Side-chain edits in a minibinder against an alphaproteobacterial dehydrogenase-like protein

A site that mixes oily side chains with charged and polar groups poses an awkward chemical problem: a binder has to cover the oily parts while compensating any polar group it strips of water. The target here was a short chain dehydrogenase-like proteobacteria domain-containing protein from Alphaproteobacteria, possibly just one domain of it. The binder had 75 residues, and each trial was made from, and compared with, the current lead. All structures and changes in binding came from a computational model that assessed predicted interfaces, and none was measured.

Target sequence: MSDSAPAILRVERLPGPALDAAATFHAHWAQQVGNAAKGSEFVIVVMDPAPFDHADWRRAAARDLARAHPDNCINIVAGLEGAALARMVEFLGRAPAITGQYLPLADSAPCESGSDGRLGDDDTDG

Starting binder sequence: NNSPKVVIFLEVDFFYYTKKEAEKKINHIKKLMEKFFKTKAKKGKVKVEVKLILEEPVDDYGHYDFRYLIDIYLF

Backbone model:
Amino acid sequence: MSDSAPAILRVERLPGPALDAAATFHAHWAQQVGNAAKGSEFVIVVMDPAPFDHADWRRAAARDLARAHPDNCINIVAGLEGAALARMVEFLGRAPAITGQYLPLADSAPCESGSDGRLGDDDTDG
Amino acid sequence: NNSPKVVIFLEVDFFYYTKKEAEKKINHIKKLMEKFFKTKAKKGKVKVEVKLILEEPVDDYGHYDFRYLIDIYLF
Repeated sequence: MSDSAPAILRVERLPGPALDAAATFHAHWAQQVGNAAKGSEFVIVVMDPAPFDHADWRRAAARDLARAHPDNCINIVAGLEGAALARMVEFLGRAPAITGQYLPLADSAPCESGSDGRLGDDDTDG
Repeated sequence: NNSPKVVIFLEVDFFYYTKKEAEKKINHIKKLMEKFFKTKAKKGKVKVEVKLILEEPVDDYGHYDFRYLIDIYLF
């Protein structure tokens, strides 16, 4: 494969309600992921953090995009701009072991075991 | 050593894997993450923890859908 940079697709201004956001993503942005996949082995979709009721549709979208594009690595990362997002995007751009994943980032203060917004806390993942 | 600066967590899914294949792949991912993120940690130390959270059989021939939780601590 030639030396191509990863394609980074920033999804902006989705509607707030989860059903509307999912509909908008599939109607507009999913095609753009497919277009990006033609030019790059790695496609990284970047989204803003969202309440946890978006997690299911985002996870399904990441899985479905990867299945539709078996020759690419396609992942969705959700996070605020910052070091954690930049590092994860860089990692995903050269990690062929990872595809079809929704990766909500938490760039939190040092953890004291079980307080960082992990599963089971019913907090919104950012 | 017990106060990480950054905590990143994610889930990874392996569809239609044997247990042996899934264990091999998650360990490979863990090693890749340790190597990459070590260069990004201010103190050059990283801890990557993996936990199997879903193991659902999908056929009678030893294939499963797996989900792992991955926690990345940068120090």

1. Val6Glu put an acid on the binder's first strand. The starting design had no reliable placement on the target, so the valine had no contacts to assign. The variant ranked higher and became the current lead. Glu6 formed a salt bridge with target Arg87, and this charge pair probably helped the binder settle into one orientation.

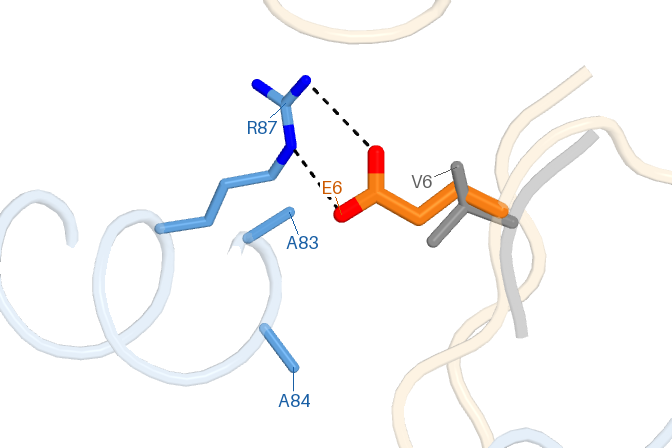
Val6Glu beside target Ala83, Ala84 and Arg87, with the old binder laid onto the new pose, the old side chain gray, the new one orange and target residues blue. The close-ups each come from a single predicted structure, whose polar contacts are dashed; the discussion ignores those that don't recur across predictions.

2. Leu10Phe enlarged a first-strand side chain that rested against target Met88 and Leu103. Predicted binding was about unchanged, and the current lead kept its leucine. The phenylalanine met the same two residues, which suggests that in this setting the ring fitted but found nothing extra to grip.

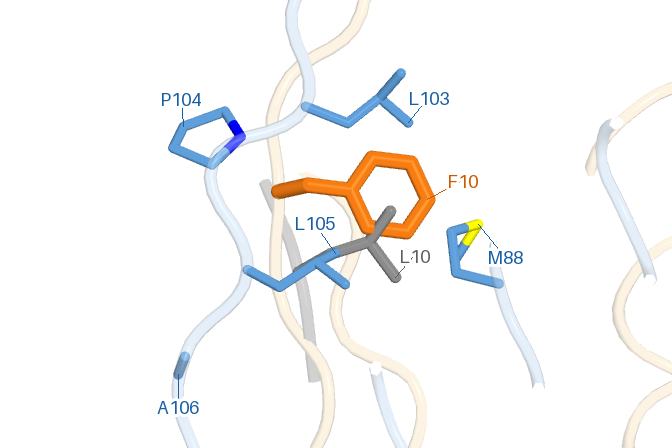
Leu10Phe with target Met88, Leu103, Pro104, Leu105 and Ala106.

3. Met33Arg changed a residue in the binder's first helix that lay against target Phe91. This edit was predicted to diminish binding sharply and was dropped. The binder could no longer be placed reliably. Methionine offers a flexible, nonpolar surface to an aromatic ring, and burying a charge in its place was probably too costly.

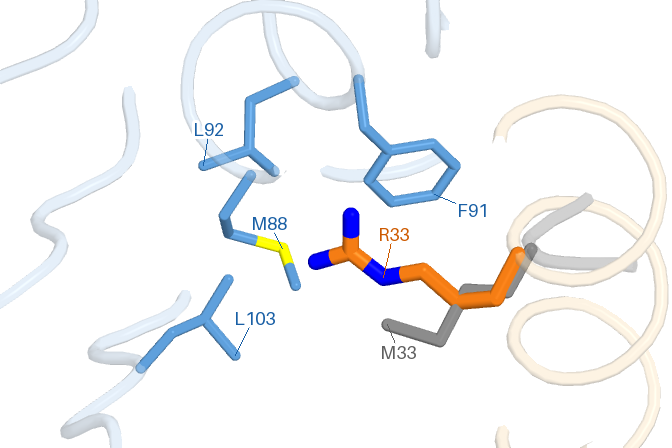
Met33Arg laid onto the earlier design's pose, with target Met88, Phe91, Leu92 and Leu103.

4. Asp13Leu removed a first-strand acid that only grazed target Arg59 and Gln101. The variant ranked lower, so Asp13 stayed. No dependable binding arrangement emerged with leucine. Such light contacts explain little, although a negative charge near an arginine may have helped orient the binder without touching it closely.

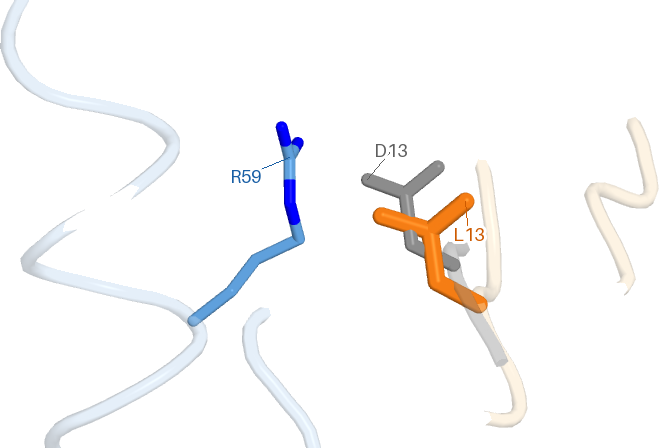
Asp13Leu shown with target Arg59.

5. Ile8Trp introduced the largest side chain at a first-strand position that sat against target Ala84. It ranked lower and was set aside. The model found no convincing placement for this variant, plausibly because the rigid indole needed more room than was available beside the target helix.

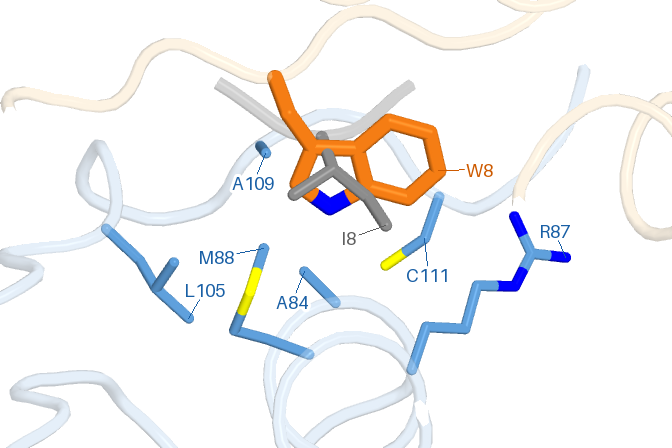
Ile8Trp among target Ala84, Arg87, Met88, Leu105, Ala109 and Cys111.

6. Phe9Ser replaced a first-strand ring that leaned on target Ala106 with a small polar group. The edit was predicted to boost binding greatly and joined Glu6 in the current lead. The binder shifted, and the backbone of Ser9 formed a hydrogen bond with the backbone of target Ala106. Since that bond did not use the serine hydroxyl, the benefit probably came from removing a ring that had held the two main chains apart.

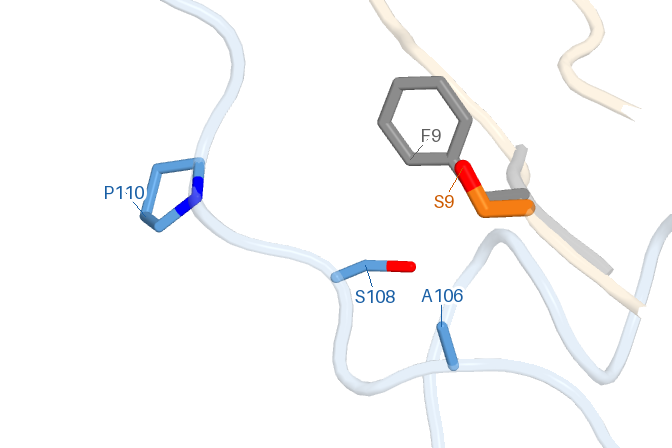
Phe9Ser near target Ala106, Ser108 and Pro110.

7. Lys5Ile altered a first-strand residue that had no persistent contact with the target. The design ranked far lower, and the lysine was retained. Isoleucine found no lasting partner either, but the binder moved: Glu6 and Ile8 lost their packing against target Arg87, and Leu10 left target Leu105. The effect looked indirect, and contacts at position 5 did not explain it.

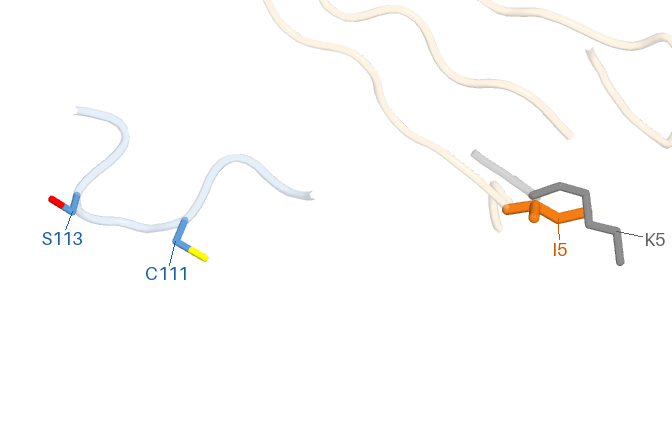
Lys5Ile shown with target Cys111 and Ser113.

8. Phe37His exchanged rings in the first helix, where phenylalanine nestled against target Arg87, Met88 and Phe91. Predicted binding fell steeply, and the edit was discarded. The variant had no well-defined position on the target. Histidine is smaller and more polar, so it likely covered this largely nonpolar patch poorly while bringing nitrogens that needed hydrogen-bond partners.

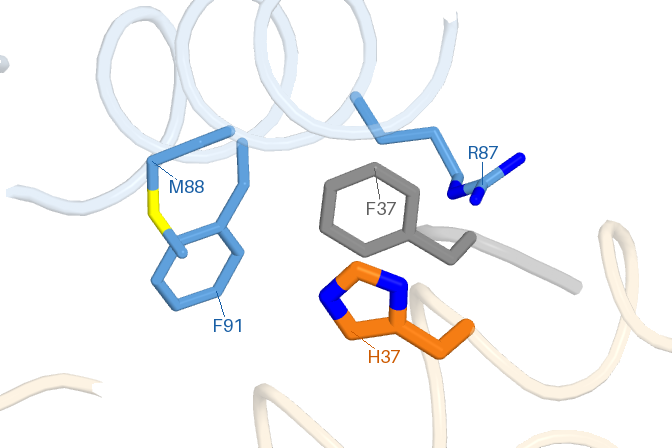
Phe37His beside target Arg87, Met88 and Phe91.

9. Ile8Phe + Ser9Met changed adjacent strand residues. Ile8 had touched target Ala84 and Arg87, while Ser9 made the backbone bond to target Ala106. The pair ranked far lower and was not kept. In a shifted pose, Phe8 retained only Ala84, and Met9 brushed target Pro104 with the backbone bond gone. Binder Glu6 also lost its packing against target Arg87, and binder Glu11 lost both packing and a backbone bond with Pro104. Added bulk may have displaced the strand, but neither edit could be blamed alone.

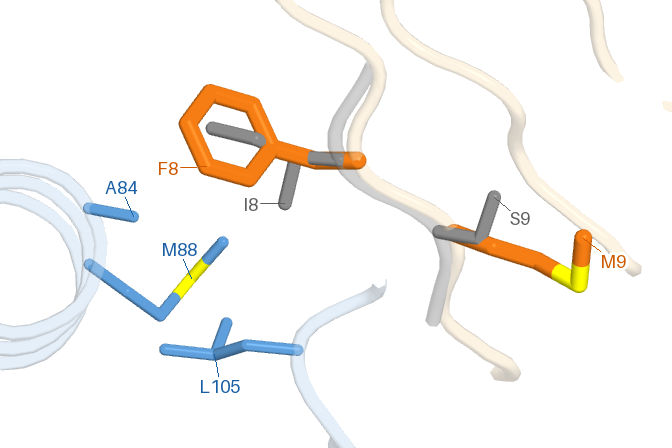
Ile8Phe + Ser9Met, with the old binder laid onto the new pose, near target Ala84, Met88 and Leu105.

10. Arg67Leu removed a positive charge on the binder's third strand that lay close to another, target Arg59. The change was predicted to diminish binding severely, so the arginine remained. Leu67 made no regular target contact, and binder Glu6 lost its packing against target Arg87. Relieving repulsion would ordinarily help, so the arginine may have had a role, perhaps in supporting the binder's own sheet, that its target contacts did not reveal.

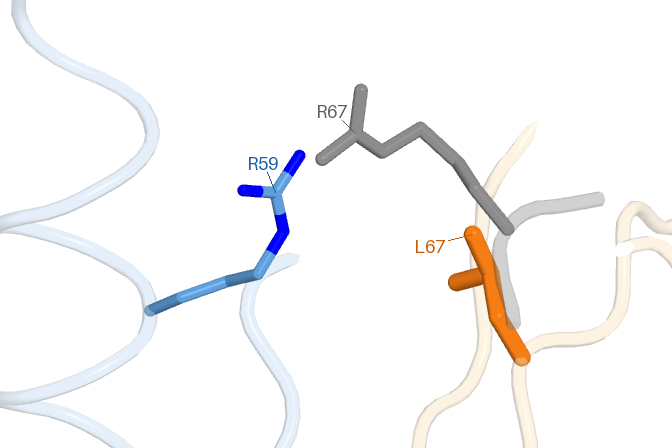
Binder edit Arg67Leu with target Arg59.

11. Ile29Tyr placed an aromatic side chain where the first helix met target Ile98. It ranked about level with the current lead and was not adopted. Tyr29 kept that contact and reached target Gln101, while binder Phe15 gained contact with target Arg59. However, the hydrogen bonds from binder Glu11 and Lys25 to the backbones of target Pro104 and Ala97, respectively, disappeared. The gains and losses may simply have cancelled.

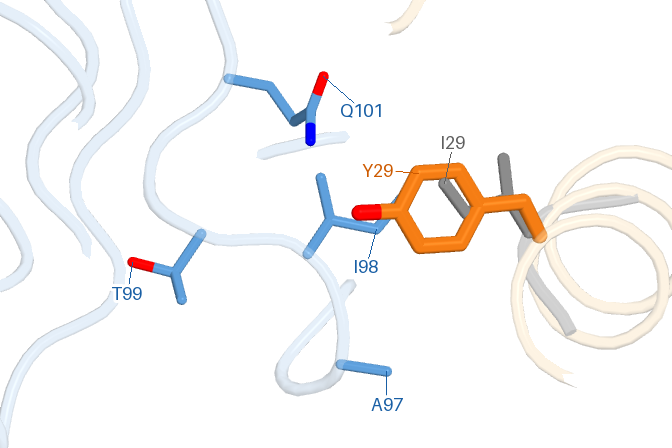
Ile29Tyr beside target Ala97, Ile98, Thr99 and Gln101.

12. Val7Thr + Val12Met replaced two first-strand valines, the former skimming target Ser108 and the latter resting on target Leu103. Together they ranked higher, and both entered the current lead. Thr7 lightly touched target Ser108 and Ala109, while Met12 spanned target Ile98, Gln101 and Leu103. Binder Asp13 gained a salt bridge to target Arg63, although Glu6 and Ile8 lost packing against target Arg87 and Glu11 lost its backbone bond to target Pro104. Methionine's longer reach is a plausible explanation, but the edits were not tested separately.

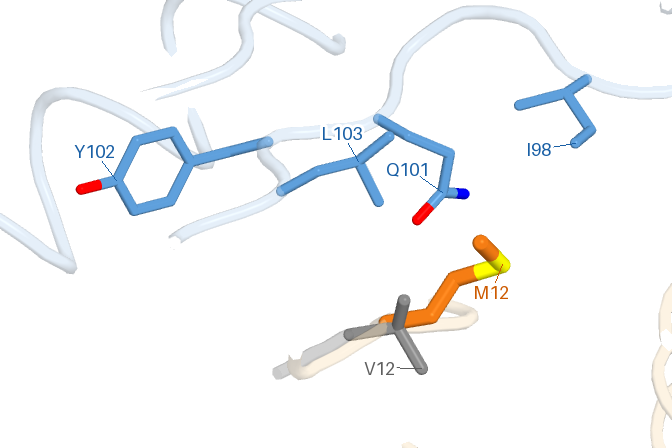
Val12Met with target Ile98, Gln101, Tyr102 and Leu103.

13. Lys25His + Phe37Ile edited two sites in the first helix. Lys25 had donated a hydrogen bond to the backbone of target Ala97, and Phe37 had covered target Arg87, Met88 and Phe91. This combination ranked far lower and was dropped. His25 preserved the bond, but Ile37 had no consistent target contact. The binder shifted, bringing its Lys40 near the like-charged target Arg94, parting Ile8 from target Ala84 and Asp13 from target Arg59, and breaking Ser9's backbone bond. Loss of the phenyl ring would fit trial 8, though His25 may have contributed.

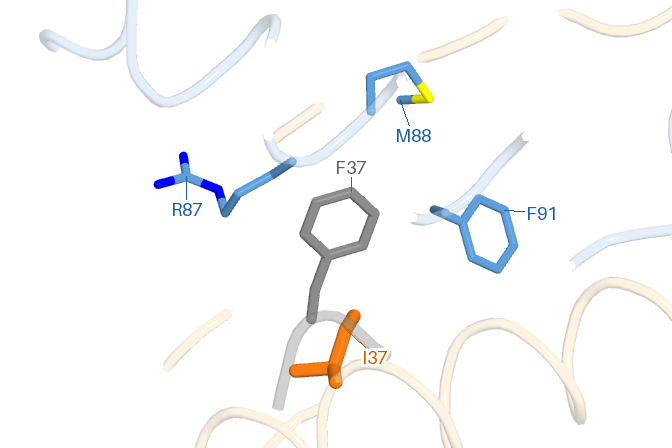
Phe37Ile beside target Arg87, Met88 and Phe91.

14. Ile8Met + Phe36Thr changed a strand residue touching target Ala84 and a helix residue lying across target Glu90, Phe91 and Arg94. The pair was predicted to diminish binding greatly, and neither edit was carried forward. Met8 touched target Ala84 and Arg87, whereas Thr36 kept only Phe91. As the pose shifted, binder Leu32 met target Ala95, and binder Leu74 met Arg87. Against that, binder Lys40 approached the like charge of Arg87, Asp13 lost its bridge to target Arg63, and Phe37 left target Met88. Shrinking the broad aromatic contact was a likely cost, though it was not isolated.

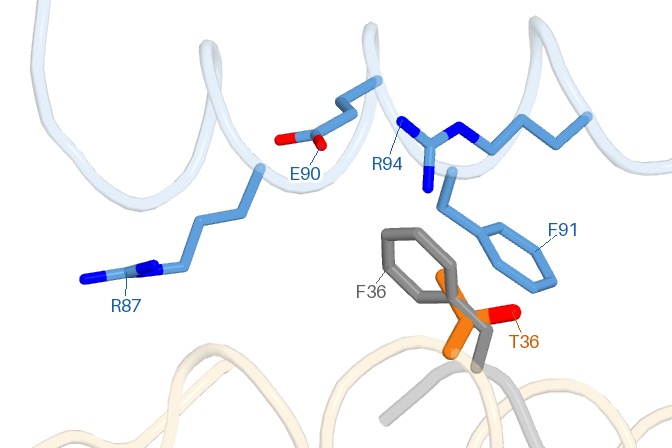
Phe36Thr with target Arg87, Glu90, Phe91 and Arg94.

15. Lys43Ser + Arg67Glu shortened a binder loop residue with no lasting target contact and reversed the charge near target Arg59. The variant ranked lower, leaving the current lead in place. Ser43 found no partner, while Glu67 formed a salt bridge with Arg59. Those contacts did not account for the decline. As in trial 10, removing Arg67 may have carried a hidden cost, or the loop edit may have been responsible.

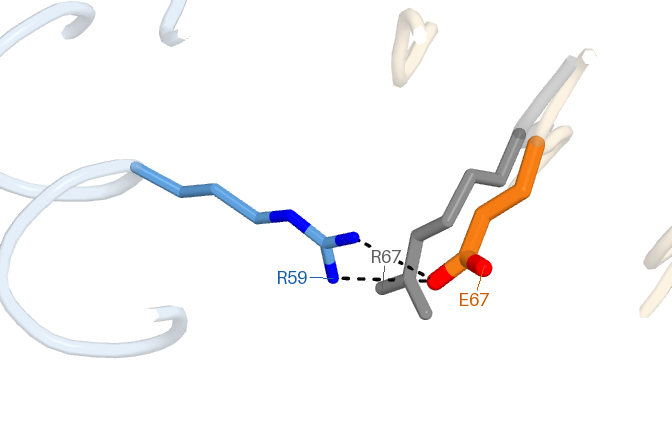
Binder edit Arg67Glu with target Arg59.

16. Leu10Phe was tried again, with the leucine still touching target Met88 and Leu103. Here it was predicted to boost binding and became part of the current lead. Phe10 contacted both residues and target Leu105 as well. Binder Ile8 regained target Arg87, while Met12 gave up Leu103. Since trial 2, the binder had acquired Thr7, Ser9 and Met12 and had shifted its pose, which probably positioned the ring to use more of the hydrophobic surface.

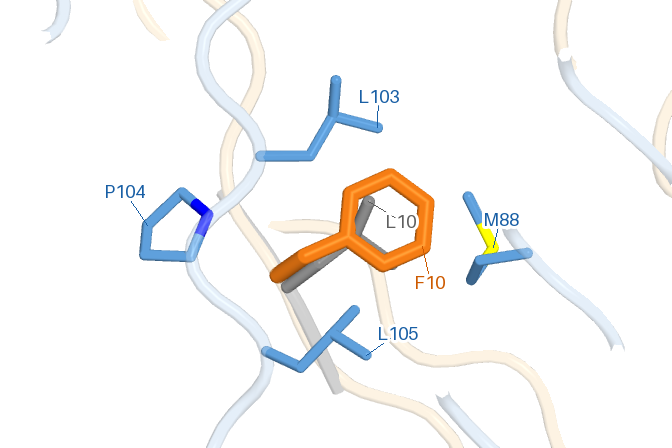
Leu10Phe with target Met88, Leu103, Pro104 and Leu105.

17. Ile8Asn substituted a polar amide for the hydrocarbon lying against target Ala84 and Arg87. It ranked far lower, and isoleucine stayed. Asn8 made only glancing contact with target Ala84 and Ala106. Further along the strand, binder Glu11, Asp13 and Phe14 lost their packing against target Pro104, Arg59 and Gln101, respectively. Taken with the tryptophan result, this suggested that a medium-sized nonpolar residue here helped seat the whole strand.

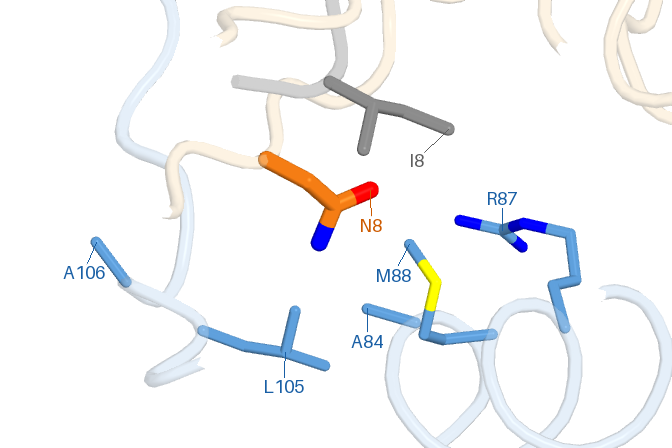
Ile8Asn among target Ala84, Arg87, Met88, Leu105 and Ala106.

18. Ser9Lys put a long, charged side chain on the residue whose backbone bonded to target Ala106. The ranking was essentially unchanged, so the current lead kept serine. Lys9 preserved the bond and also lay against Ala106. Small size was therefore apparently unnecessary at this position, provided the main chains could still meet.

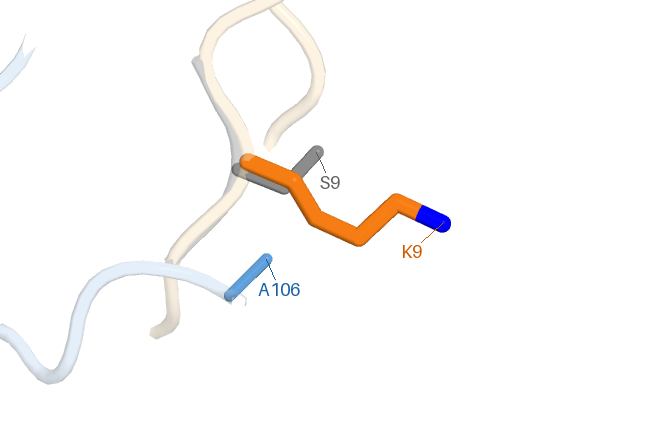
Ser9Lys shown with target Ala106.

The best design overall was the one from trial 16, carrying Val6Glu + Val7Thr + Phe9Ser + Leu10Phe + Val12Met. It ranked far higher than the start, and its interface was predicted with confidence.

Final binder sequence: NNSPKETISFEMDFFYYTKKEAEKKINHIKKLMEKFFKTKAKKGKVKVEVKLILEEPVDDYGHYDFRYLIDIYLF

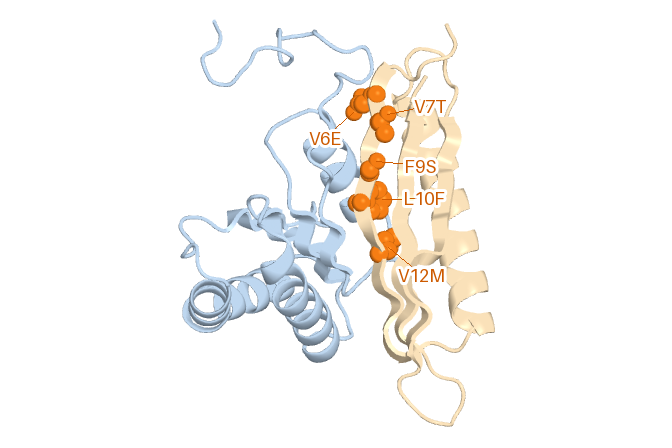
The whole final complex, with the target pale blue, the binder pale orange and the side chains that differ from the start as orange spheres.

Against this target, the predictions favored an interface carried by the binder's first strand and first helix. The strand did best with fitted nonpolar side chains: Ile8 against target Ala84 and Arg87, Phe10 over target Met88, Leu103 and Leu105, and Met12, introduced together with Thr7, against target Ile98 and Gln101. Acids complemented the target's arginines, with binder Glu6, Glu11 and Asp13 bridging to Arg87, Arg59 and Arg63, respectively. Position 9 accepted serine or lysine, both of which allowed the backbone bond to target Ala106.

On the helix, the predictions favored keeping Met33, Phe36 and Phe37 as a hydrophobic cluster around target Phe91. Binder Leu32 joined that cluster, Ile29 covered target Ile98, and Lys25 and Lys40 made polar links to target Ala97 and Glu90. The changes to avoid were a charge at binder position 33, loss of the phenyl ring at 37 and probably 36, a very bulky or polar residue at 8, and leucine in place of the acid at 13. The predictions also favored leaving binder Lys5 and Arg67 alone, however dispensable their target contacts made them look.